# Reading a Minibinder Interface on an ArpU Family Transcriptional Regulator, Mutation by Mutation

## The starting design and how it sits

The target is an ArpU family encoded transcriptional regulator; the sequence shown may be one domain of it. Every structure and every binding effect described here was computed, and nothing was measured.

Target sequence: MTKKLLTTAKHAERVLKNYRNFLKVAHLSDKPFSVHGQMLAEEIDRVIEELPGLEKAILVNQYQTRPKERQNRQQFCLDYDISAEDYNQLRNQALVNFAREYLGGVLLTMG

The binder is a 79-residue minibinder of three helices, of which the first and third carry the main contacts.

Starting sequence: SEERKELIEDVFEDIEELIEKYKKAGKEEAVKELEKLREIAEKLKEQVGDDDDNWLKIAAAKTEIIFQIIQIIARYSRQ

In silico complex, binder last:
């Protein structure tokens, strides 16, 4: 995986780590914060929904699912019958694909 | 907690990367906007404690910083 693709995956993950916070903020009554949180979260929902099967499942489990309900990598791999190596490769690809689509590719231009 | 501090440090790293990029590109207005945003992030970091009071307000402020970073990128970068 190239240095540029690793950087792209890093920026995607940094945004995705905030998904649950964007949801909480989206439910505030205080505009404009609630609108900005809603925009950021809805675009995450849209992009993840369009990802291929296992890529989508990985990102849903890791970033959208409530923390107490998340599977760790070992359990996810067992349930989906994939190796840890395949998981890592698919996750990196999912993060890159996410960055290509999120907000028109804005994350591609960060670094 | 360390996770909360780590998430705020990600914002600082993103801002510093963009300041370097836009300085090299000669986009001084973008640099000025990012320097103001860095100052806001520094004040937010001072409010992050080990306790969970006001975490929602901290989450809202961080969300706004992330939104503003994205707006700056869209305004000053080309795709």
């Amino acid at each position: 995986m190239t240095k540029k693709l690793l950087t792209t995956a890093k920026h995607a993950e940094r945004v995705l780590k905030n998904y649950r916070n964007f949801l909480k903020v989206a439910h505030l009554s205080d505009k404009p914060f609630s609108v900005h949180g809603q925009m950021l979260a809805e675009e995450i929902d849209r992009v993840i929904e369009e990802l291929p099967g296992l890529e989508k499942a990985i990102l849903v489990n890791q970033y959208q699912t409530r923390p107490k309900e998340r599977q760790n990598r070992q359990q996810f791999c067992l349930d989906y019958d994939i190796s840890a190596e395949d998981y890592n490769q698919l996750r990196n690809q999912a993060l890159v694909n996410f960055a290509r689509e999120y907000l028109g590719g804005v994350l591609l231009t960060m670094g | 907690s360390e996770e909360r501090k780590e998430l705020i440090e990600d914002v600082f790293e993103d801002i510093e990367e963009l300041i370097e990029k836009y300085k090299k590109a000669g986009k001084e207005e973008a640099v000025k906007e990012l320097e103001k945003l860095r100052e806001i992030a520094e004040k937010l970091k001072e409010q992050v404690g080990d306790d969970d009071d006001n975490w929602l307000k901290i989450a809202a402020a961080k969300t706004e910083i992330i939104f503003q970073i994205i707006q700056i990128i869209a305004r000053y970068s080309r795709q």

Helix 1 of the binder laid an acidic face on a basic stretch of the target. D10, E13 and D14 formed salt bridges with the target's R14, and E17 formed one with K10. Nearby, L7 packed on K17, L18 packed on M110, and K21 hydrogen-bonded to the backbone of T109.

Helix 3 was less charged. I66 and T63 packed around the target's F22, F67 covered H36 and M39, and I70 and I73 lay against V106. E64 packed on F33 and hydrogen-bonded to H36, while K62 hydrogen-bonded to N18.

Each design below is compared with the parent sequence, the best design at that point.

## E6P + D10E

Both mutations fell on helix 1. In the parent sequence, E6 only grazed the target's K17, while D10 packed on R14 and formed a salt bridge with it. The pair was predicted to weaken binding greatly, so the parent sequence stayed as it was. The model no longer placed the binder with confidence, leaving no new contacts to read. Glutamate keeps aspartate's charge, whereas proline is often disruptive in a helix; that may be the cause, though the two were not separated.

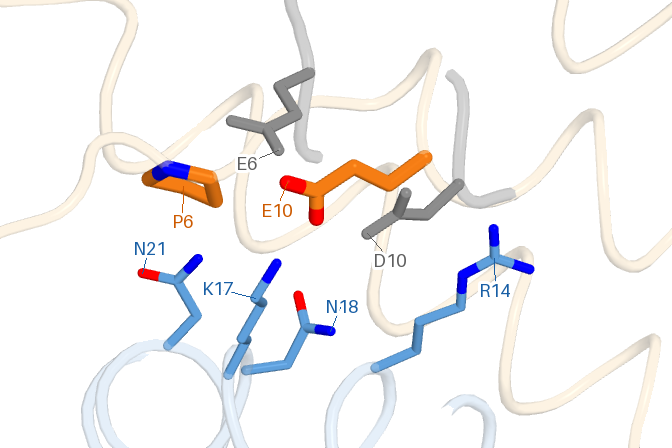
E6P and D10E near the target's R14 and K17, with the variant laid onto the earlier pose; old side chains are gray, new ones orange and target residues blue. Only one of the repeated predictions is pictured each time, with dashes for its possible hydrogen bonds; only those that persist from model to model count as bonds in the text.

## F67Y + I73V

These helix 3 residues both sat on nonpolar parts of the target: F67 on H36 and M39, I73 on V106 and M110. Together the mutations were predicted to strengthen binding, and both were carried into the parent sequence. Y67 kept its predecessor's contacts, and V73 kept its own while adding T109. L56 lost its packing on K24. Such small changes do not really explain the gain, nor show which mutation produced it.

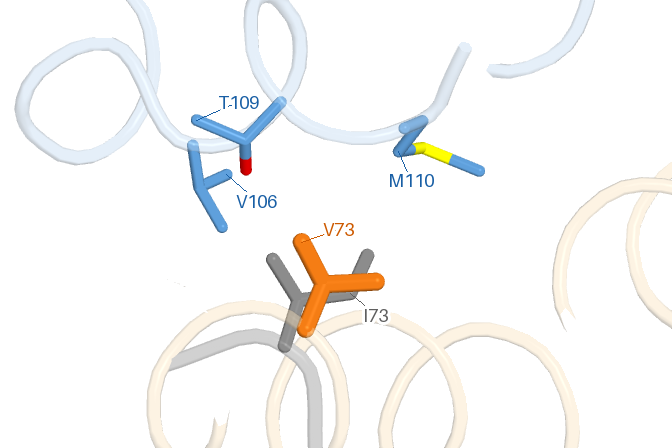
I73V beside the target's V106, T109 and M110.

## E13Q + D14Q + K62R + Y67K

E13 and D14 both formed salt bridges with the target's R14, and D14 also hydrogen-bonded to H11 and packed on M110. On helix 3, K62 hydrogen-bonded to N18 and Y67 packed on H36 and M39. The four mutations were predicted to weaken binding by a wide margin, and the parent sequence was kept. No reliable placement came out of the model. A likely reason is the loss of two negative charges facing R14, together with an aromatic ring exchanged for a charged chain.

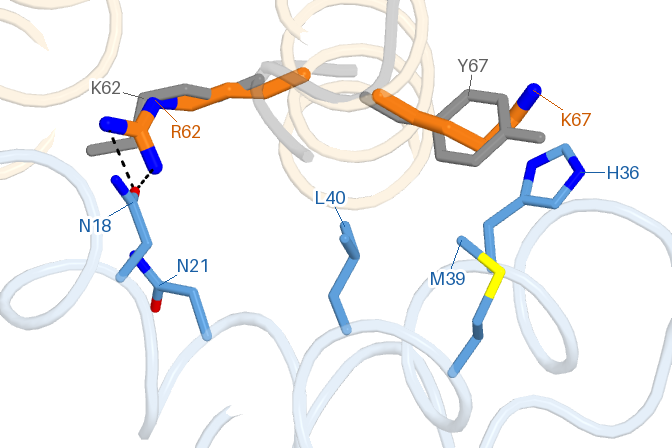
Y67K and K62R near the target's N18, H36 and M39.

## D14E + W55Q + A59I + Y67Q

D14 touched H11, R14 and M110, W55 packed on K24, A59 on N21, and Y67 on H36 and M39. This design, too, was predicted to weaken binding greatly, and none of it was carried forward. E14 held its polar contacts with H11 and R14 but lost M110. Q55 had no steady contact, I59 still packed on N21, and Q67 kept H36 but not M39. D10 also lost its salt bridge with R14, although E17 gained one. Losing two aromatic side chains probably cost nonpolar contact, but the mutations cannot be separated.

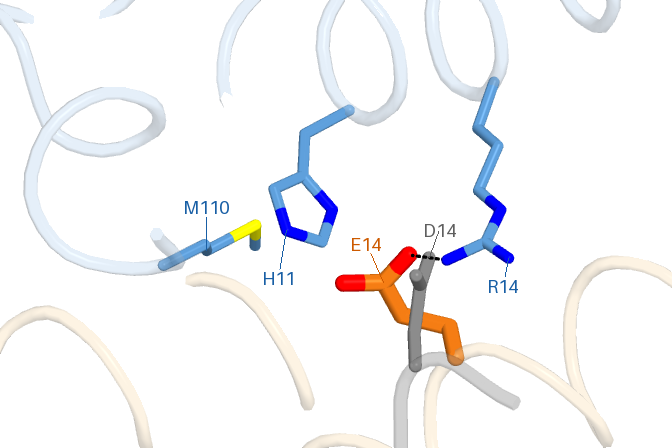
D14E near the target's H11, R14 and M110.

## D14S + T63M

D14 again supplied the contacts to H11, R14 and M110, while T63 packed on F22 and V25. The prediction was a large weakening of binding, and the parent sequence did not change. The binder's position could not be modelled confidently. Serine is small and uncharged, so it offers R14 no salt bridge, and methionine is bulkier than threonine; either change could have contributed.

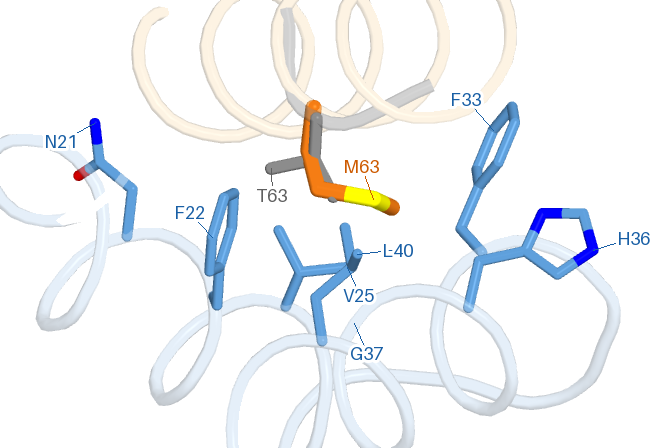
T63M near the target's F22, V25, F33 and H36.

## E13Q + D14E + E64Y

E13 and D14 formed salt bridges with the target's R14, and E64 packed on F33 while hydrogen-bonding to H36. The combination was predicted to weaken binding, and the parent sequence stood. Q13 hydrogen-bonded to R14, and E14 touched H11, R14 and M110 without a salt bridge. Y64 kept F33 but lost the hydrogen bond to H36. Elsewhere, D10 lost its salt bridge with R14 while E17 gained one. Weaker charge pairing around R14 is a plausible reason.

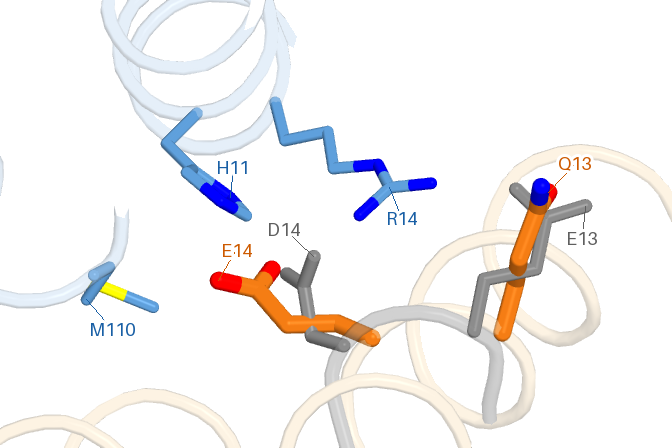
D14E and E13Q around the target's H11, R14 and M110.

## L56I + I70L + S77D

L56 packed on the target's L28, I70 on L103 and V106, and S77 on T109. Binding was predicted to stay about the same, and the parent sequence was retained. I56 added K24, L70 gave up V106, and D77 still packed on T109. The nonpolar swaps were close in size, so small gains and losses may have balanced.

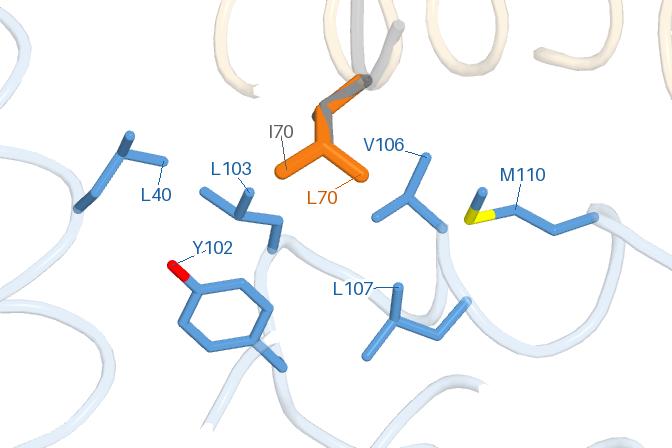
I70L near the target's L103 and V106.

## E13F + A74E

E13 packed on the target's R14 and formed a salt bridge with it; A74 only brushed V106. The two mutations were predicted to weaken binding, so neither was kept. F13 still packed on R14, and E74 now packed on V106, but D10 lost its salt bridge with R14. Phenylalanine cannot replace glutamate's charge, which probably mattered, though a charged E74 beside nonpolar V106 may also have hurt.

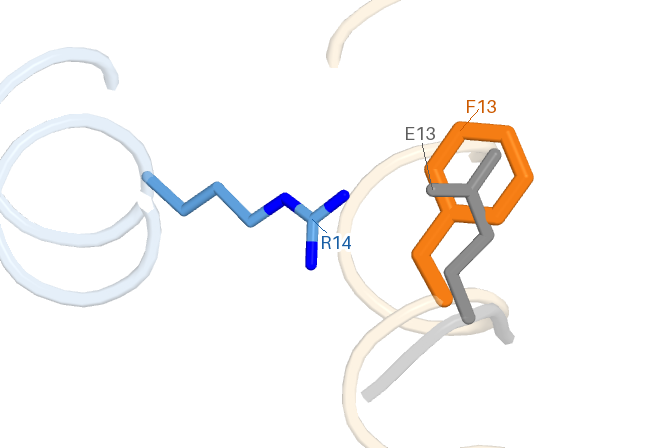
E13F beside the target's R14.

## K21H + A59I + Y67F

K21 hydrogen-bonded to the backbone of T109, A59 packed on N21, and Y67 lay on H36 and M39. The predicted binding was essentially unchanged, and the parent sequence remained in place. H21 merely skimmed T109. I59 reached N21, K24 and V25, and F67 added L40 to its earlier contacts. The added nonpolar contact may have offset the lost hydrogen bond.

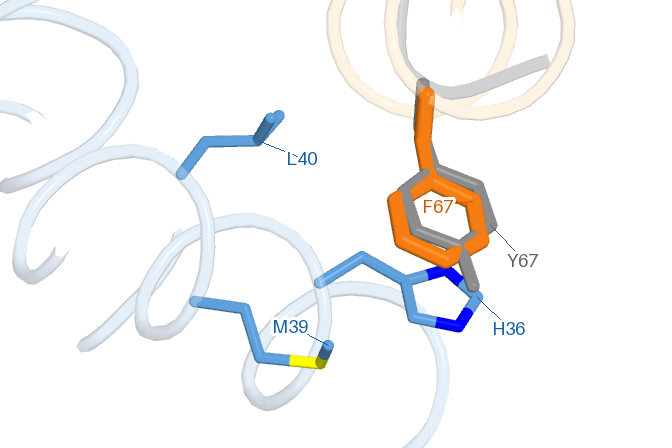
Y67F against the target's H36, M39 and L40.

## E17D + E64L

E17 formed a salt bridge with the target's K10, and E64 packed on F33 and hydrogen-bonded to H36. Predicted binding weakened greatly, and the parent sequence was left alone. D17 paired with both K10 and R14, whereas L64 hardly met F33 or H36. Leucine's side chain cannot hydrogen-bond to H36, which may be part of the reason, but the contacts do not account for so large a drop.

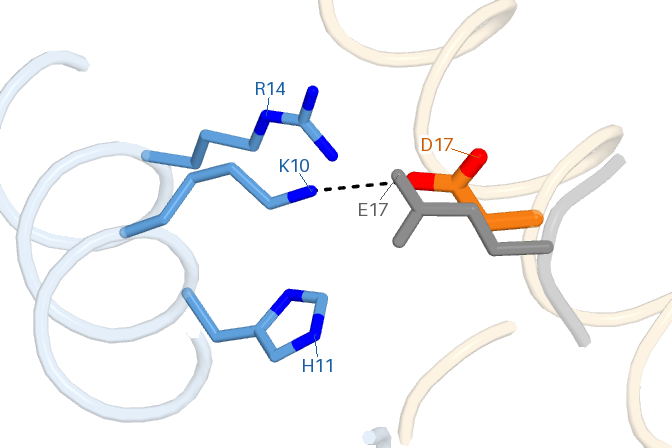
E17D near the target's K10, H11 and R14.

## E13Q + K62R + E64H

E13 held R14 by a salt bridge, K62 hydrogen-bonded to N18, and E64 touched F33 and H36. The three mutations were predicted to weaken binding, and were not adopted. Q13 hydrogen-bonded to R14, R62 kept the hydrogen bond to N18, and H64 packed on F33 and H36 without hydrogen-bonding. With N18 still satisfied, the lost negative charge opposite R14 is a more likely contributor than the change at 62.

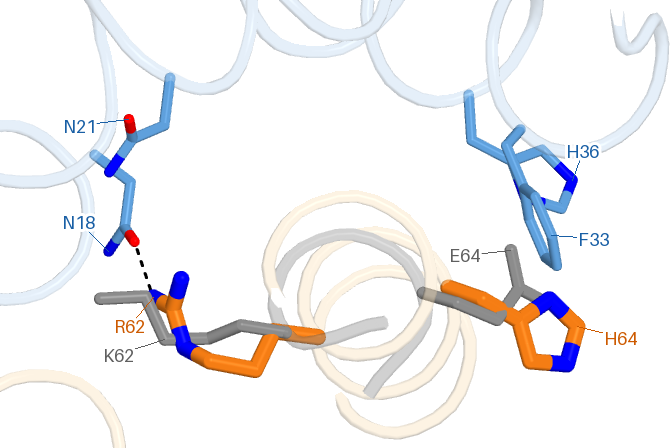
E64H and K62R near the target's N18, F33 and H36.

## I8L + D10N + Y67F + V73I

I8 had no steady contact with the target. D10 formed salt bridges with R14 and K17, Y67 packed on H36 and M39, and V73 on V106, T109 and M110. The set was predicted to weaken binding severely, and the parent sequence was unaltered. The model reached no dependable pose. F67 and I73 were the starting residues, so suspicion falls more on the other two. Asparagine is neutral and cannot form D10's salt bridges.

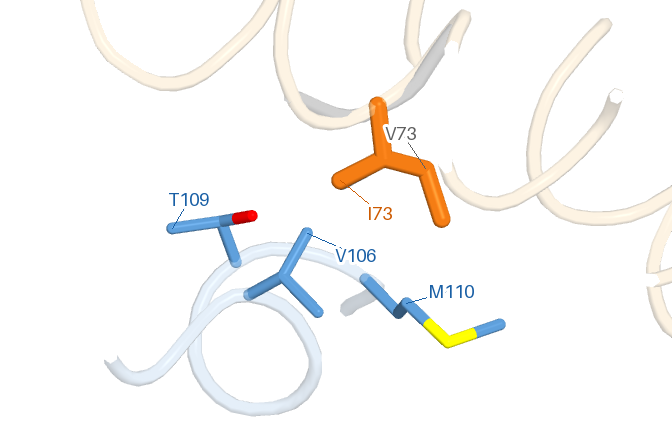
V73I beside the target's V106, T109 and M110.

## A59Q + A60K + A61Y + A74S

Four helix 3 alanines were replaced. A59 packed on the target's N21, A60 lightly touched V25 and L28, A61 had no steady contact, and A74 just met V106. This design was predicted to strengthen binding, and all four mutations entered the parent sequence. Q59 packed on N21 and hydrogen-bonded to it. K60 packed on L28, D30 and F33 and formed a salt bridge with D30, while Y61 packed on F33. S74 changed little. Longer side chains, one with a charge opposite to D30's, probably helped, though their shares are unknown.

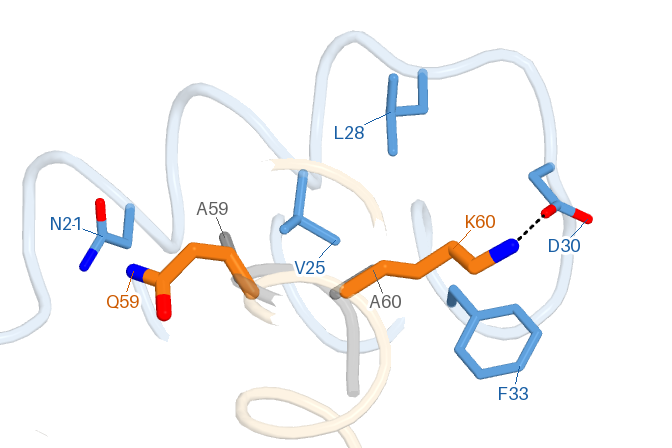
A60K and A59Q near the target's N21, L28, D30 and F33.

## E13Y + K21Q + I69Y + R78Y

E13 formed a salt bridge with the target's R14, K21 hydrogen-bonded to the backbone of T109, I69 packed on M110, and R78 had no steady contact. Together the mutations were predicted to weaken binding greatly, and the parent sequence was preserved. The binder shifted on the target. Y13 lost steady contact, Q21 just reached K31, Y69 moved to F33, and Y78 packed on L28. Salt bridges from D10 and E17 disappeared as well. That broad loss of charge pairing probably outweighed the new aromatic contacts.

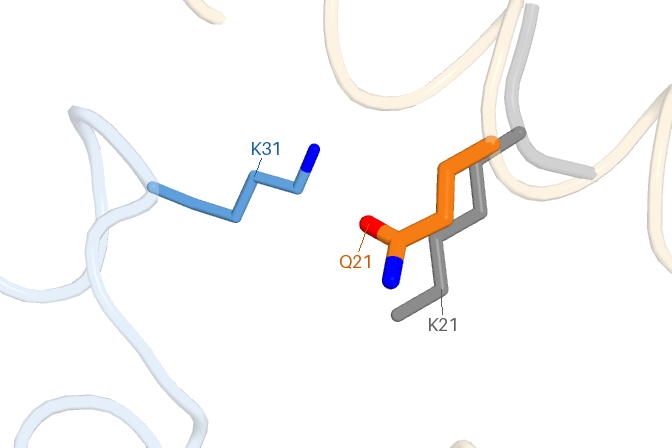
K21Q near the target's K31, with the old binder laid onto the new pose.

## D14M + N54V + K62Q

D14 formed a salt bridge with the target's R14 and packed on M110, N54 had no steady contact, and K62 hydrogen-bonded to N18. The trio was predicted to strengthen binding, and all three mutations joined the parent sequence. M14 packed on H11, R14 and M110; V54 still touched nothing steadily, and Q62 kept the bond to N18. D10 exchanged its salt bridge with R14 for a hydrogen bond from its own backbone. Methionine's long nonpolar side chain suits M110, a plausible reason for the gain, although the mutations were not tested apart.

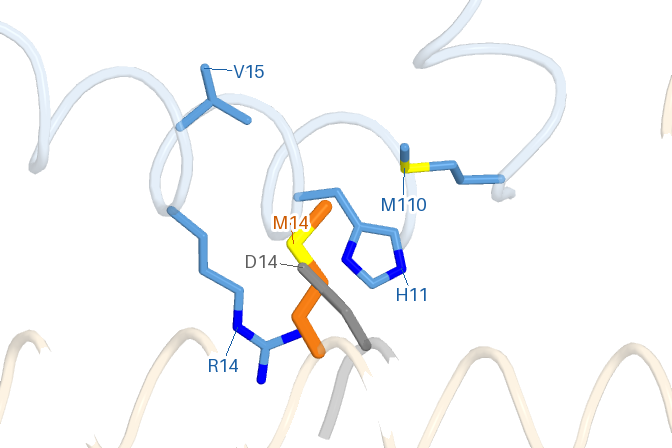
D14M against the target's H11, R14 and M110.

## T63I + I70W

T63 packed on F22 and V25, and I70 on L103 and V106. The pair was predicted to weaken binding greatly, and the parent sequence held. I63 added H36 and G37, while W70 packed on M39, L40 and L103 but lost V106. More contacts did not mean better predicted binding here. The larger side chains may have been crowded, but the contacts alone do not settle it.

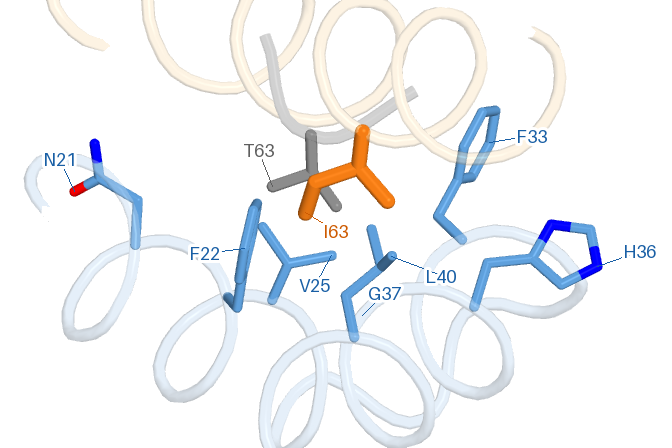
T63I near the target's F22, V25, H36 and G37.

## The final design

The best design overall was the parent sequence formed by D14M + N54V + K62Q on top of the earlier accepted mutations. It was predicted to bind far more strongly than the starting design, with a confidently modelled interface.

Final sequence: SEERKELIEDVFEMIEELIEKYKKAGKEEAVKELEKLREIAEKLKEQVGDDDDVWLKIQKYQTEIIYQIIQIVSRYSRQ

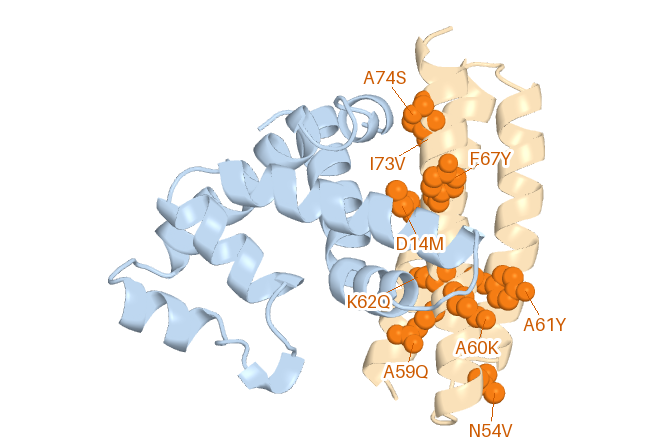
The whole final complex, with the target pale blue, the binder pale orange and the side chains that differ from the start shown as orange spheres.

## What this target wants from a binder

The predictions favor an acidic helix 1 facing the target's K10, R14 and K17. In the final model, D10 paired with K17, E13 with R14, and E17 with both K10 and R14. Replacing E13 with glutamine, phenylalanine or tyrosine always accompanied weaker predicted binding, though never alone. Not every position there needs a charge: at 14, beside M110, methionine appeared in the best design.

Helix 3 calls for nonpolar side chains at 66, 70 and 73, against F22, L103, V106 and M110. At 70, leucine looked tolerable, while tryptophan appeared in a much weaker design. Position 67 favors an aromatic residue over H36 and M39; lysine and glutamine there came with large predicted losses. Threonine at 63 is the safer choice, since methionine and isoleucine both came in much weaker designs.

Around these, the predictions favor polar reach: glutamine at 59 for N21, lysine at 60 for D30, and a side chain at 62 that can hydrogen-bond to N18. Glutamate at 64 is worth keeping for F33 and H36, as tyrosine, leucine and histidine all arrived with weaker predicted binding. What to avoid, then, is neutralizing the acidic face, removing the aromatic at 67, or adding bulk at 63. Because most mutations were tested in groups, these remain leanings, not rules.